Nanobody design against Glutaredoxin.1/MT3292

The binder covers a surface of the actinomycete protein Glutaredoxin.1/MT3292 that includes one face of a helix, a largely hydrophobic stretch of sheet, a short acidic loop and the charged N-terminal segment. All structures and outcomes here are computed predictions, plausible but untested by experiment.

Target sequence: MGEREVVVYWRPGCPFCWRLRTGLRRRGLPTKEVNIWSDPDAAAVVRSVAGGHETVPTVVVGDLAMVNPTAGQVVNAVRAHAPELLARSSNGGWWTVLRSRLGAR

Starting nanobody: QVQLVETGGGLVQPGGSLRLSCTASGFILSRYISTWYRQAPGKQRELVAVILGKEGITNYTDSVRGRFTISRDNTKNMVYLQMNSLKPEDTAVYYCNVVNSSSWGQGTQVTVSS

Backbone model:
Amino acid sequence: MGEREVVVYWRPGCPFCWRLRTGLRRRGLPTKEVNIWSDPDAAAVVRSVAGGHETVPTVVVGDLAMVNPTAGQVVNAVRAHAPELLARSSNGGWWTVLRSRLGAR
Amino acid sequence: QVQLVETGGGLVQPGGSLRLSCTASGFILSRYISTWYRQAPGKQRELVAVILGKEGITNYTDSVRGRFTISRDNTKNMVYLQMNSLKPEDTAVYYCNVVNSSSWGQGTQVTVSS
């Protein structure tokens, strides 16, 4: 049984990709990063969800795709669609604070 | 253990139709973005269609747009590809998958021959 992952599509030389990946790392959100320049199937997926362009960063969580999201938008989407990924974070600093402030209970 | 099974391929004349079916064991297909790919001899595998989201948003590669329709039946854990107005260039092995899966089925052969 496959578990849902946060998949981040990126390419070399992409400043927005670097900012997003860094922002997600600092928030401790586990992700799978996929370089679309070395994976033609992945590049095709990005084109299919980004209006025919290879727009990166693009993030997939389960059945949801987000084109050029911020790290905060990704975390909000994970909370809505795959909240179990927040509980599994090993780098829980920002997540712990955010969860407390949003009154998760 | 994850397996994807494609069925419904065959030999058709140009202008004909086929309906491909995809089922999975070990996956709930509706939890993922579902895809159809095809691979013609000597060519790289290419994405043909996707279906995503609870509302079933679809998209297609340009060469099949208007001719192929991806759909799903979540109660049966199935995804379909209705292929109409088939052309010789549609000849390929067709595979279903979900986004970011490295597990591929055997595919189903579609042959369009005049």
């Amino acid at each position: 049984m496959g578990e849902r992952e946060v998949v981040v599509y990126w390419r070399p030389g992409c400043p927005f990709c670097w900012r997003l990946r860094t922002g997600l790392r600092r928030r401790g959100l586990p992700t799978k990063e996929v370089n679309i320049w070395s994976d033609p199937d992945a590049a095709a997926v990005v084109r299919s969800v980004a209006g025919g362009h290879e727009t990166v960063p693009t993030v997939v969580v389960g059945d949801l795709a987000m084109v050029n999201p911020t790290a905060g938008q990704v975390v909000n989407a994970v909370r809505a669609h795959a909240p179990e990924l927040l509980a599994r974070s090993s780098n829980g600093g920002w997540w712990t604070v955010l969860r407390s402030r949003l009154g998760a209970r | 253990q994850v397996q994807l099974v494609e069925t419904g391929g065959g030999l058709v004349q140009p202008g004909g139709s086929l309906r491909l079916s995809c089922t999975a064991s070990g996956f709930i297909l509706s939890r993922y973005i579902s895809t159809w790919y095809r691979q013609a001899p000597g060519k790289q595998r290419e994405l043909v269609a996707v279906i995503l989201g609870k509302e079933g948003i679809t998209n297609y590669t340009d060469s099949v747009r208007g001719r192929f329709t991806i759909s799903r039946d979540n109660t049966k854990n199935m995804v379909y590809l209705q292929m109409n107005s088939l052309k010789p260039e549609d000849t390929a092995v067709y595979y279903c998958n979900v986004v970011n899966s490295s597990s591929w089925g055997q595919g189903t052969q579609v042959t369009v021959s005049s």

Numbering runs sequentially along each chain, without an antibody scheme. At the start, binder Tyr37, Arg45, Leu47 and Val50 line the target helix at Asp41, Ala44 and Ser48. The backbones of binder Arg31 and Gly53 hydrogen-bond to that of target Asp63, while binder Ile33 and Val99 rest on target Val60 and Val45, respectively.

Step 1. Against the target, the L52E+K54L variant is predicted to perform worse than the starting design. In CDR2, both original residues graze target Asp63, and Leu52 also brushes target Val49 and Ala65. The variant has no reliable pose, but a glutamate near Asp63 may be repelled.

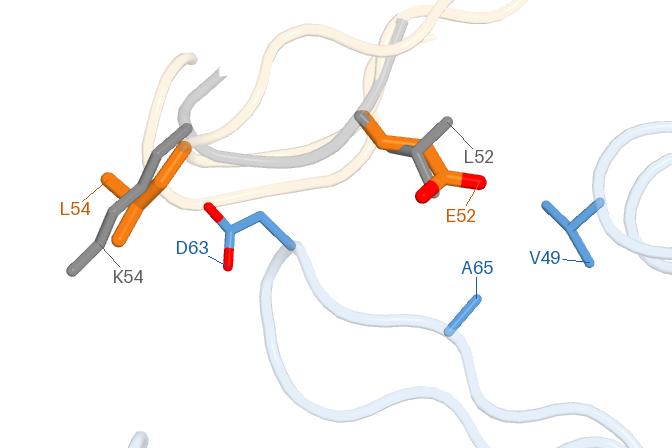
L52E+K54L overlaid on the earlier pose near target Val49, Asp63 and Ala65, with old side chains gray, new ones orange and target residues blue. Only one of the repeated predictions is pictured each time, with dashes for its possible hydrogen bonds; some don't hold up in repeat predictions, and the text doesn't count them.

Step 2. In the I33L+N59G variant, modelled recognition of the target is poorer than in the starting design. Binder Ile33 lies against target Val60 and Asp63, and binder Asn59 hydrogen-bonds to the backbone of target Ser48. The new contacts are uncertain, and either reshaping the first side chain or deleting the second could be costly.

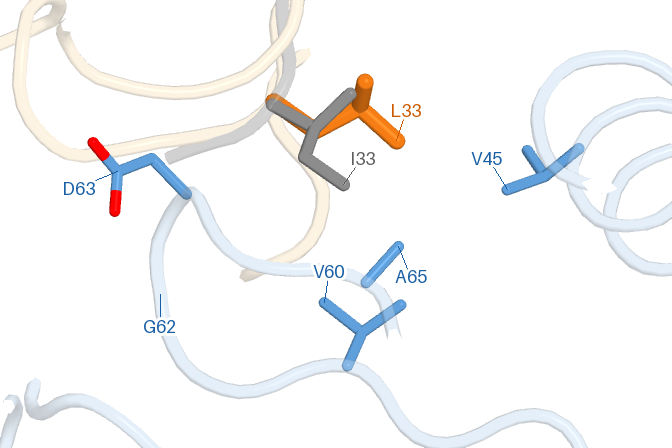
I33L overlaid on the earlier pose near target Val45, Val60 and Asp63.

Step 3. G26S+N100R likely makes the nanobody a looser binder than the starting design, which remains the current lead. Binder Gly26 has no steady contact, whereas Asn100 in CDR3 sits against target Val7 and hydrogen-bonds to target Lys32. No clear pose emerges, perhaps because arginine brings positive charge toward that lysine.

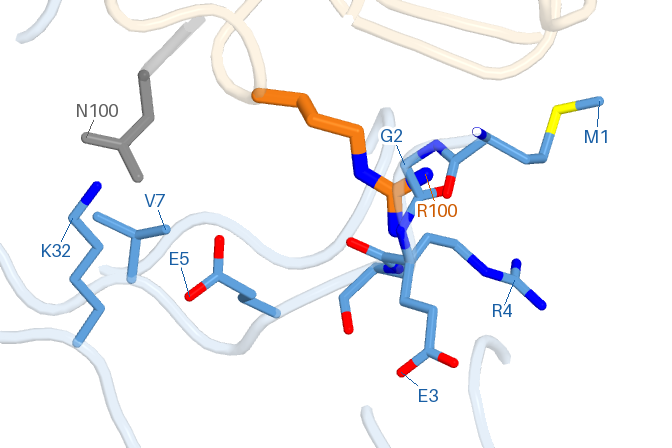
N100R overlaid on the earlier pose near target Arg4, Val7 and Lys32.

Step 4. With F27L+R31Q+N100Q, the current lead is expected to be far outperformed. Binder Gln31 keeps the backbone bond to target Asp63 while removing a positive charge near target Arg4. Binder Gln100, longer than asparagine, lies along target Arg4 and Glu5, hydrogen-bonds to the Glu3 and Glu5 backbones, and bonds through its own backbone to target Lys32. Binder Leu27 only skims the N-terminus, as Phe27 does, and Val99 gains packing against target Tyr9. Reduced repulsion and new hydrogen bonds may both help. All three mutations carry forward.

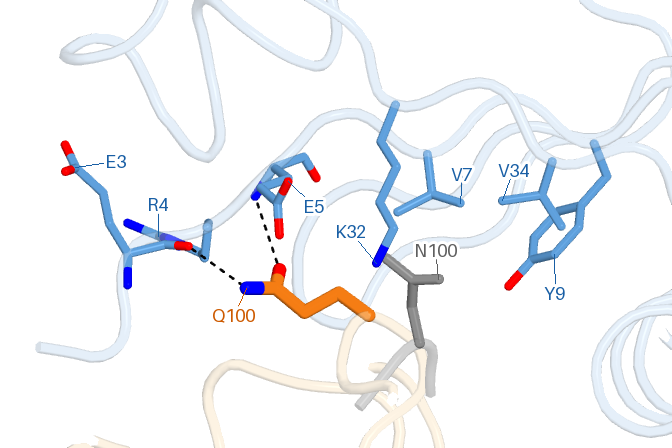
N100Q with target Glu3, Arg4, Glu5 and Lys32.

Step 5. L52V+K54Y modifies the binder, and its predicted affinity falls far below the current lead's. The variant cannot be placed reliably, and the light contacts of binder Leu52 and Lys54 around target Asp63 do not explain so large a loss.

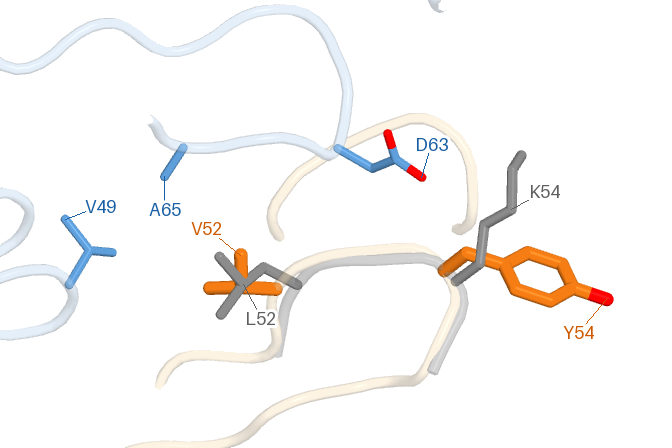
L52V+K54Y with target Val49, Asp63 and Ala65.

Step 6. Against the target, the S30L+L52G variant is computed to perform far worse than the current lead. Binder position 30 grazes target Asp63 either way. Gly52 gives up leucine's light contacts with target Val49 and Ala65, and binder Gln100 loses its packing against target Arg4, suggesting that the disturbance spreads across the interface.

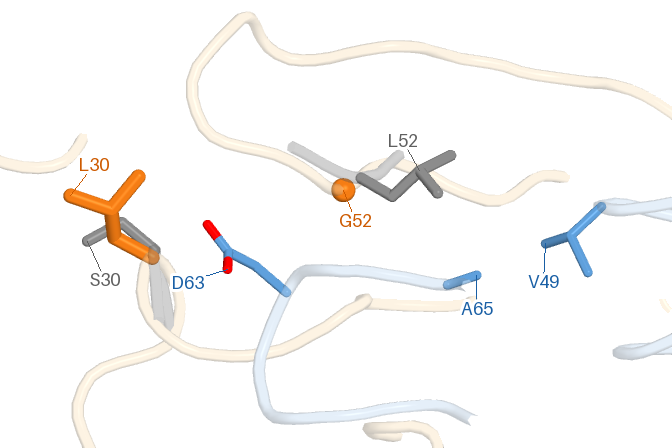
S30L+L52G with target Val49, Asp63 and Ala65.

Step 7. In the I33F+V99F variant, predicted recognition is far poorer than in the current lead. Binder Ile33 and Val99 share target Val60, with Val99 also covering target Tyr9 and Val45. The variant lacks a dependable pose, and two aromatic rings may overfill this hydrophobic patch.

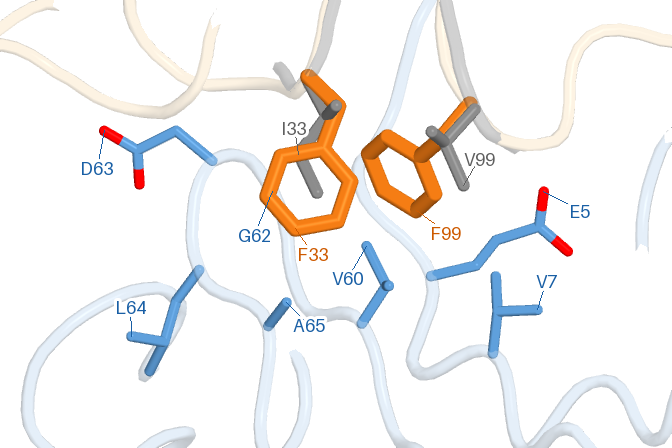
I33F+V99F overlaid on the earlier pose near target Val7, Val60 and Asp63.

Step 8. S30P+I33V+V99I likely makes the nanobody a much looser binder than the current lead. Its placement is unresolved. Moving one carbon from binder position 33 to 99 may spoil the fit around target Val60, or proline may distort CDR1, whose backbone pairs with target Gly62 and Asp63.

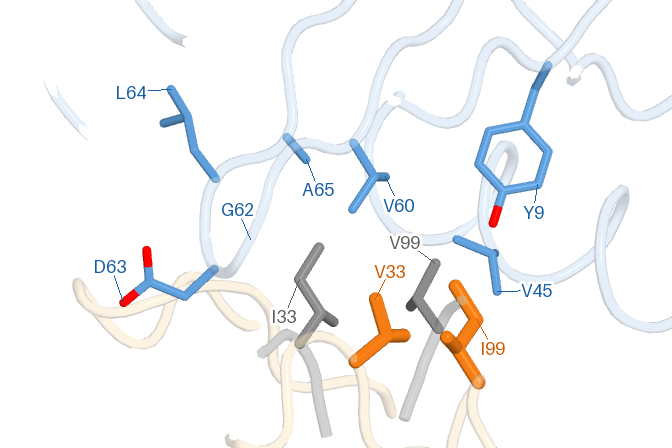
I33V+V99I with target Tyr9, Val45 and Val60.

Step 9. With V99A+S101N, the current lead is expected to be outperformed. Binder Ala99 gives up valine's packing against target Tyr9, Val45 and Val60, but its backbone hydrogen-bonds to Tyr9. Binder Trp104 now meets target Asp41, while position 101 has no steady contact before or after. CDR3 may settle differently, though neither mutation can be credited alone. Both are kept.

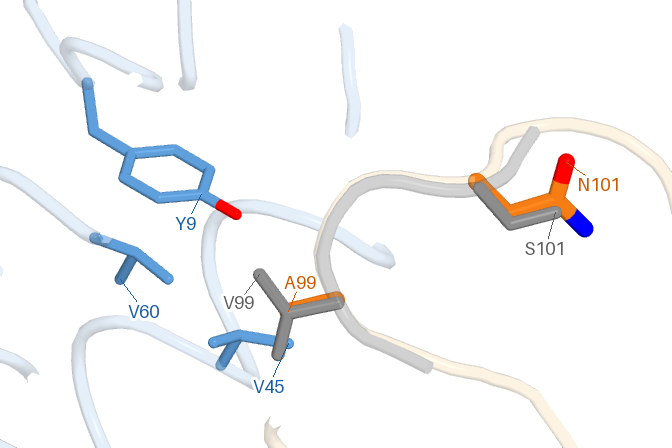
V99A+S101N with target Tyr9, Val45 and Val60.

Step 10. The binder is modified through V50L+A99V, and its computed affinity rises above the current lead's. Binder Leu50 rests on target Ser48, as valine does, and binder Asn59 gains a hydrogen bond to that serine. The restored Val99 again covers target Val45 and Val60. Either region could supply the gain, and this variant, still carrying Asn101, becomes the current lead.

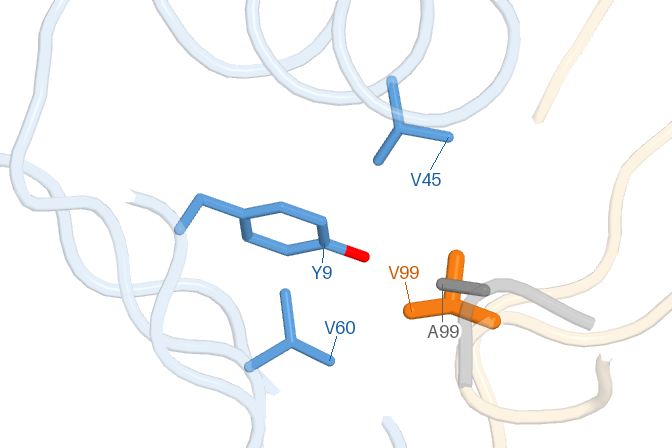
A99V with target Tyr9, Val45 and Val60.

Step 11. Against the target, the Y32K+S102F variant is predicted to perform far worse than the current lead. Binder Tyr32 lies against target Arg4 and hydrogen-bonds to the Gly2 backbone, while binder Ser102 skims target Lys32. No trustworthy pose results. Replacing a ring beside arginine with another positive charge is a plausible cause, though Phe102 may contribute.

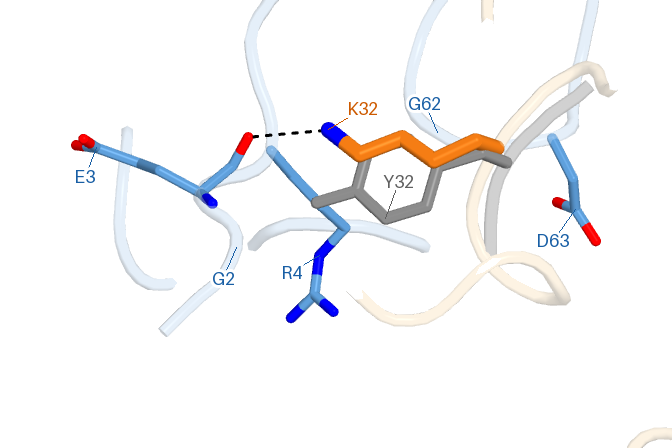
Y32K with target Gly2, Glu3 and Arg4.

Step 12. In the Y32R+L52F variant, modelled recognition is much poorer than in the current lead. Binder Arg32 keeps tyrosine's contacts and adds a bond to the target Glu3 backbone, and binder Phe52 settles against target Val49 and Ala65. However, binder Asn59 loses a bond to target Ser48, and binder Gln100 loses its bond to Glu3 and its packing against Arg4. These losses, and like charge beside Arg4, may outweigh the local gains.

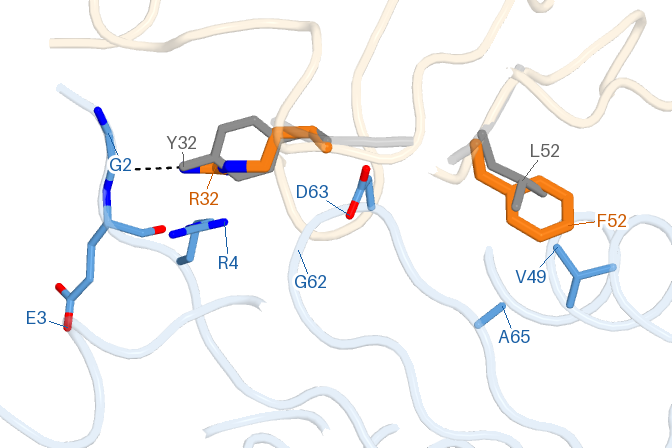
Y32R+L52F with target Glu3, Arg4, Val49 and Ala65.

Step 13. Y32G+Q100E likely makes the nanobody a far looser binder than the current lead. The new arrangement is uncertain. Glycine removes the ring that covers target Arg4, while glutamate cannot donate glutamine's side-chain hydrogen bonds and may be repelled by target Glu3 and Glu5.

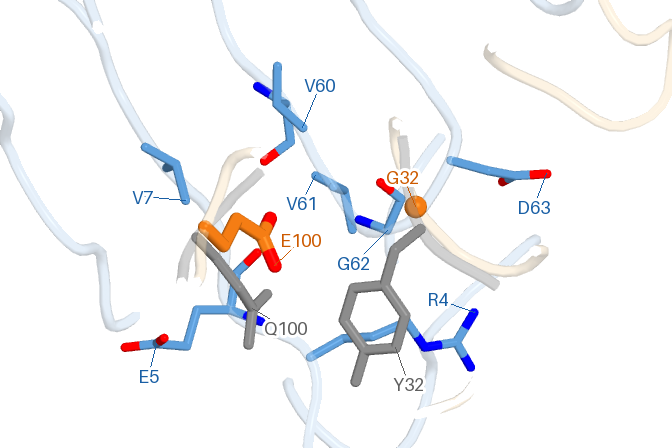
Y32G+Q100E overlaid on the earlier pose near target Arg4, Glu5 and Val7.

Step 14. With L50I+I57K, the current lead is expected to be surpassed as a binder. Binder Ile50 keeps the packing against target Ser48, position 57 has no steady contact in either form, and Asn59 loses the extra bond from step 10. The contacts do not explain the improvement. Both mutations carry forward.

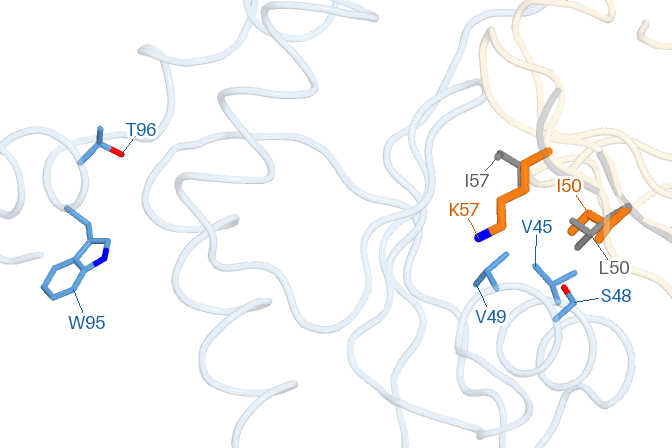
L50I+I57K with target Val45, Ser48 and Val49.

Step 15. G26L+G53A modifies the binder, and its predicted affinity falls sharply from the current lead's. Binder Leu26 keeps glycine's backbone bond to target Gly2. Binder Ala53 presses against target Asp63 but loses the backbone bond there, and binder Gln100 loses a bond to target Glu5. Even a methyl group at 53 may obstruct backbone pairing.

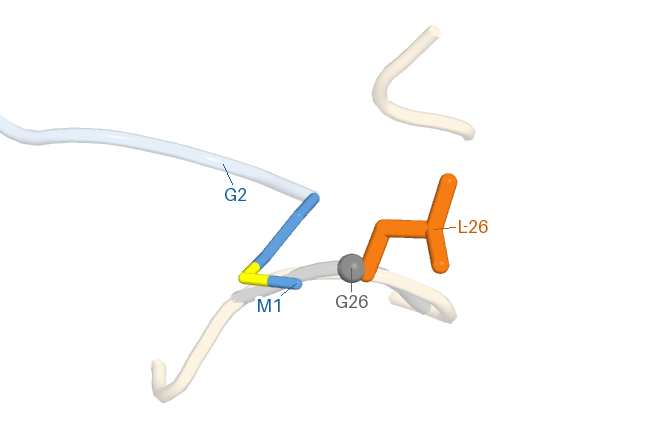
G26L with target Met1 and Gly2.

Step 16. Against the target, the L52E+G53D variant is computed to perform far worse than the current lead. No pose is well supported. Two carboxylates replace binder residues that graze or hydrogen-bond to target Asp63, so repulsion and disrupted backbone pairing are both plausible.

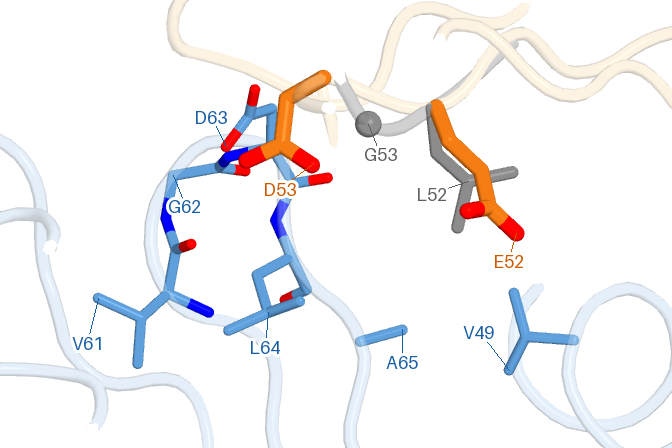
L52E+G53D overlaid on the earlier pose near target Val49, Asp63 and Ala65.

The best design overall comes from step 14. It carries F27L+R31Q+V50I+I57K+N100Q+S101N, has a confidently modelled interface, and is predicted to bind far better than the start.

Final sequence: QVQLVETGGGLVQPGGSLRLSCTASGLILSQYISTWYRQAPGKQRELVAIILGKEGKTNYTDSVRGRFTISRDNTKNMVYLQMNSLKPEDTAVYYCNVVQNSSWGQGTQVTVSS

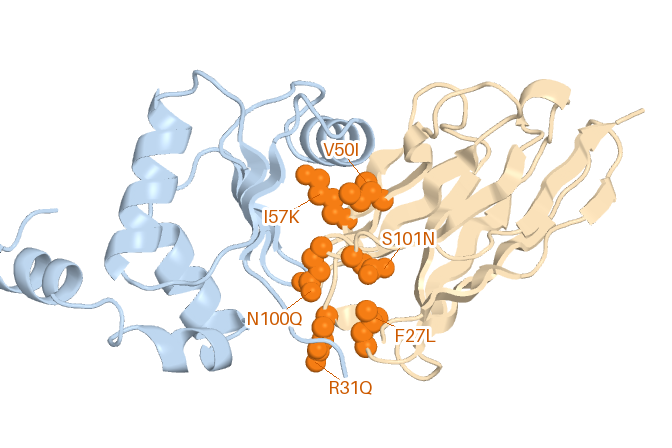
The final complex, with the target pale blue, the binder pale orange and side chains that differ from the start as orange spheres.

Along the target's N-terminal segment, the predictions favor neutral hydrogen-bonding residues in the binder: Gln31, aromatic Tyr32 and Gln100. At the target's Gly62–Asp63 loop, they favor backbone pairing through binder positions 31, 33 and 53, with glycine at 53. The hydrophobic patch around target Val60 suits binder Ile33 and a small aliphatic residue at 99, valine or alanine. On the helix, target Ser48 takes an aliphatic side chain at binder position 50 and a hydrogen bond from Asn59. Binder Tyr37, Trp104 and salt-bridging Arg45 surround target Asp41, and binder Leu47 covers target Ala44, although these four are never varied.

The predictions disfavor positive charge at binder positions 31 and 32, either charge at 100, acids at 52 and 53, and aromatic bulk at 33 and 99. Every variant replacing Leu52 also fares worse, despite its light contacts. Because the mutations come in combinations, each of these preferences remains an inference.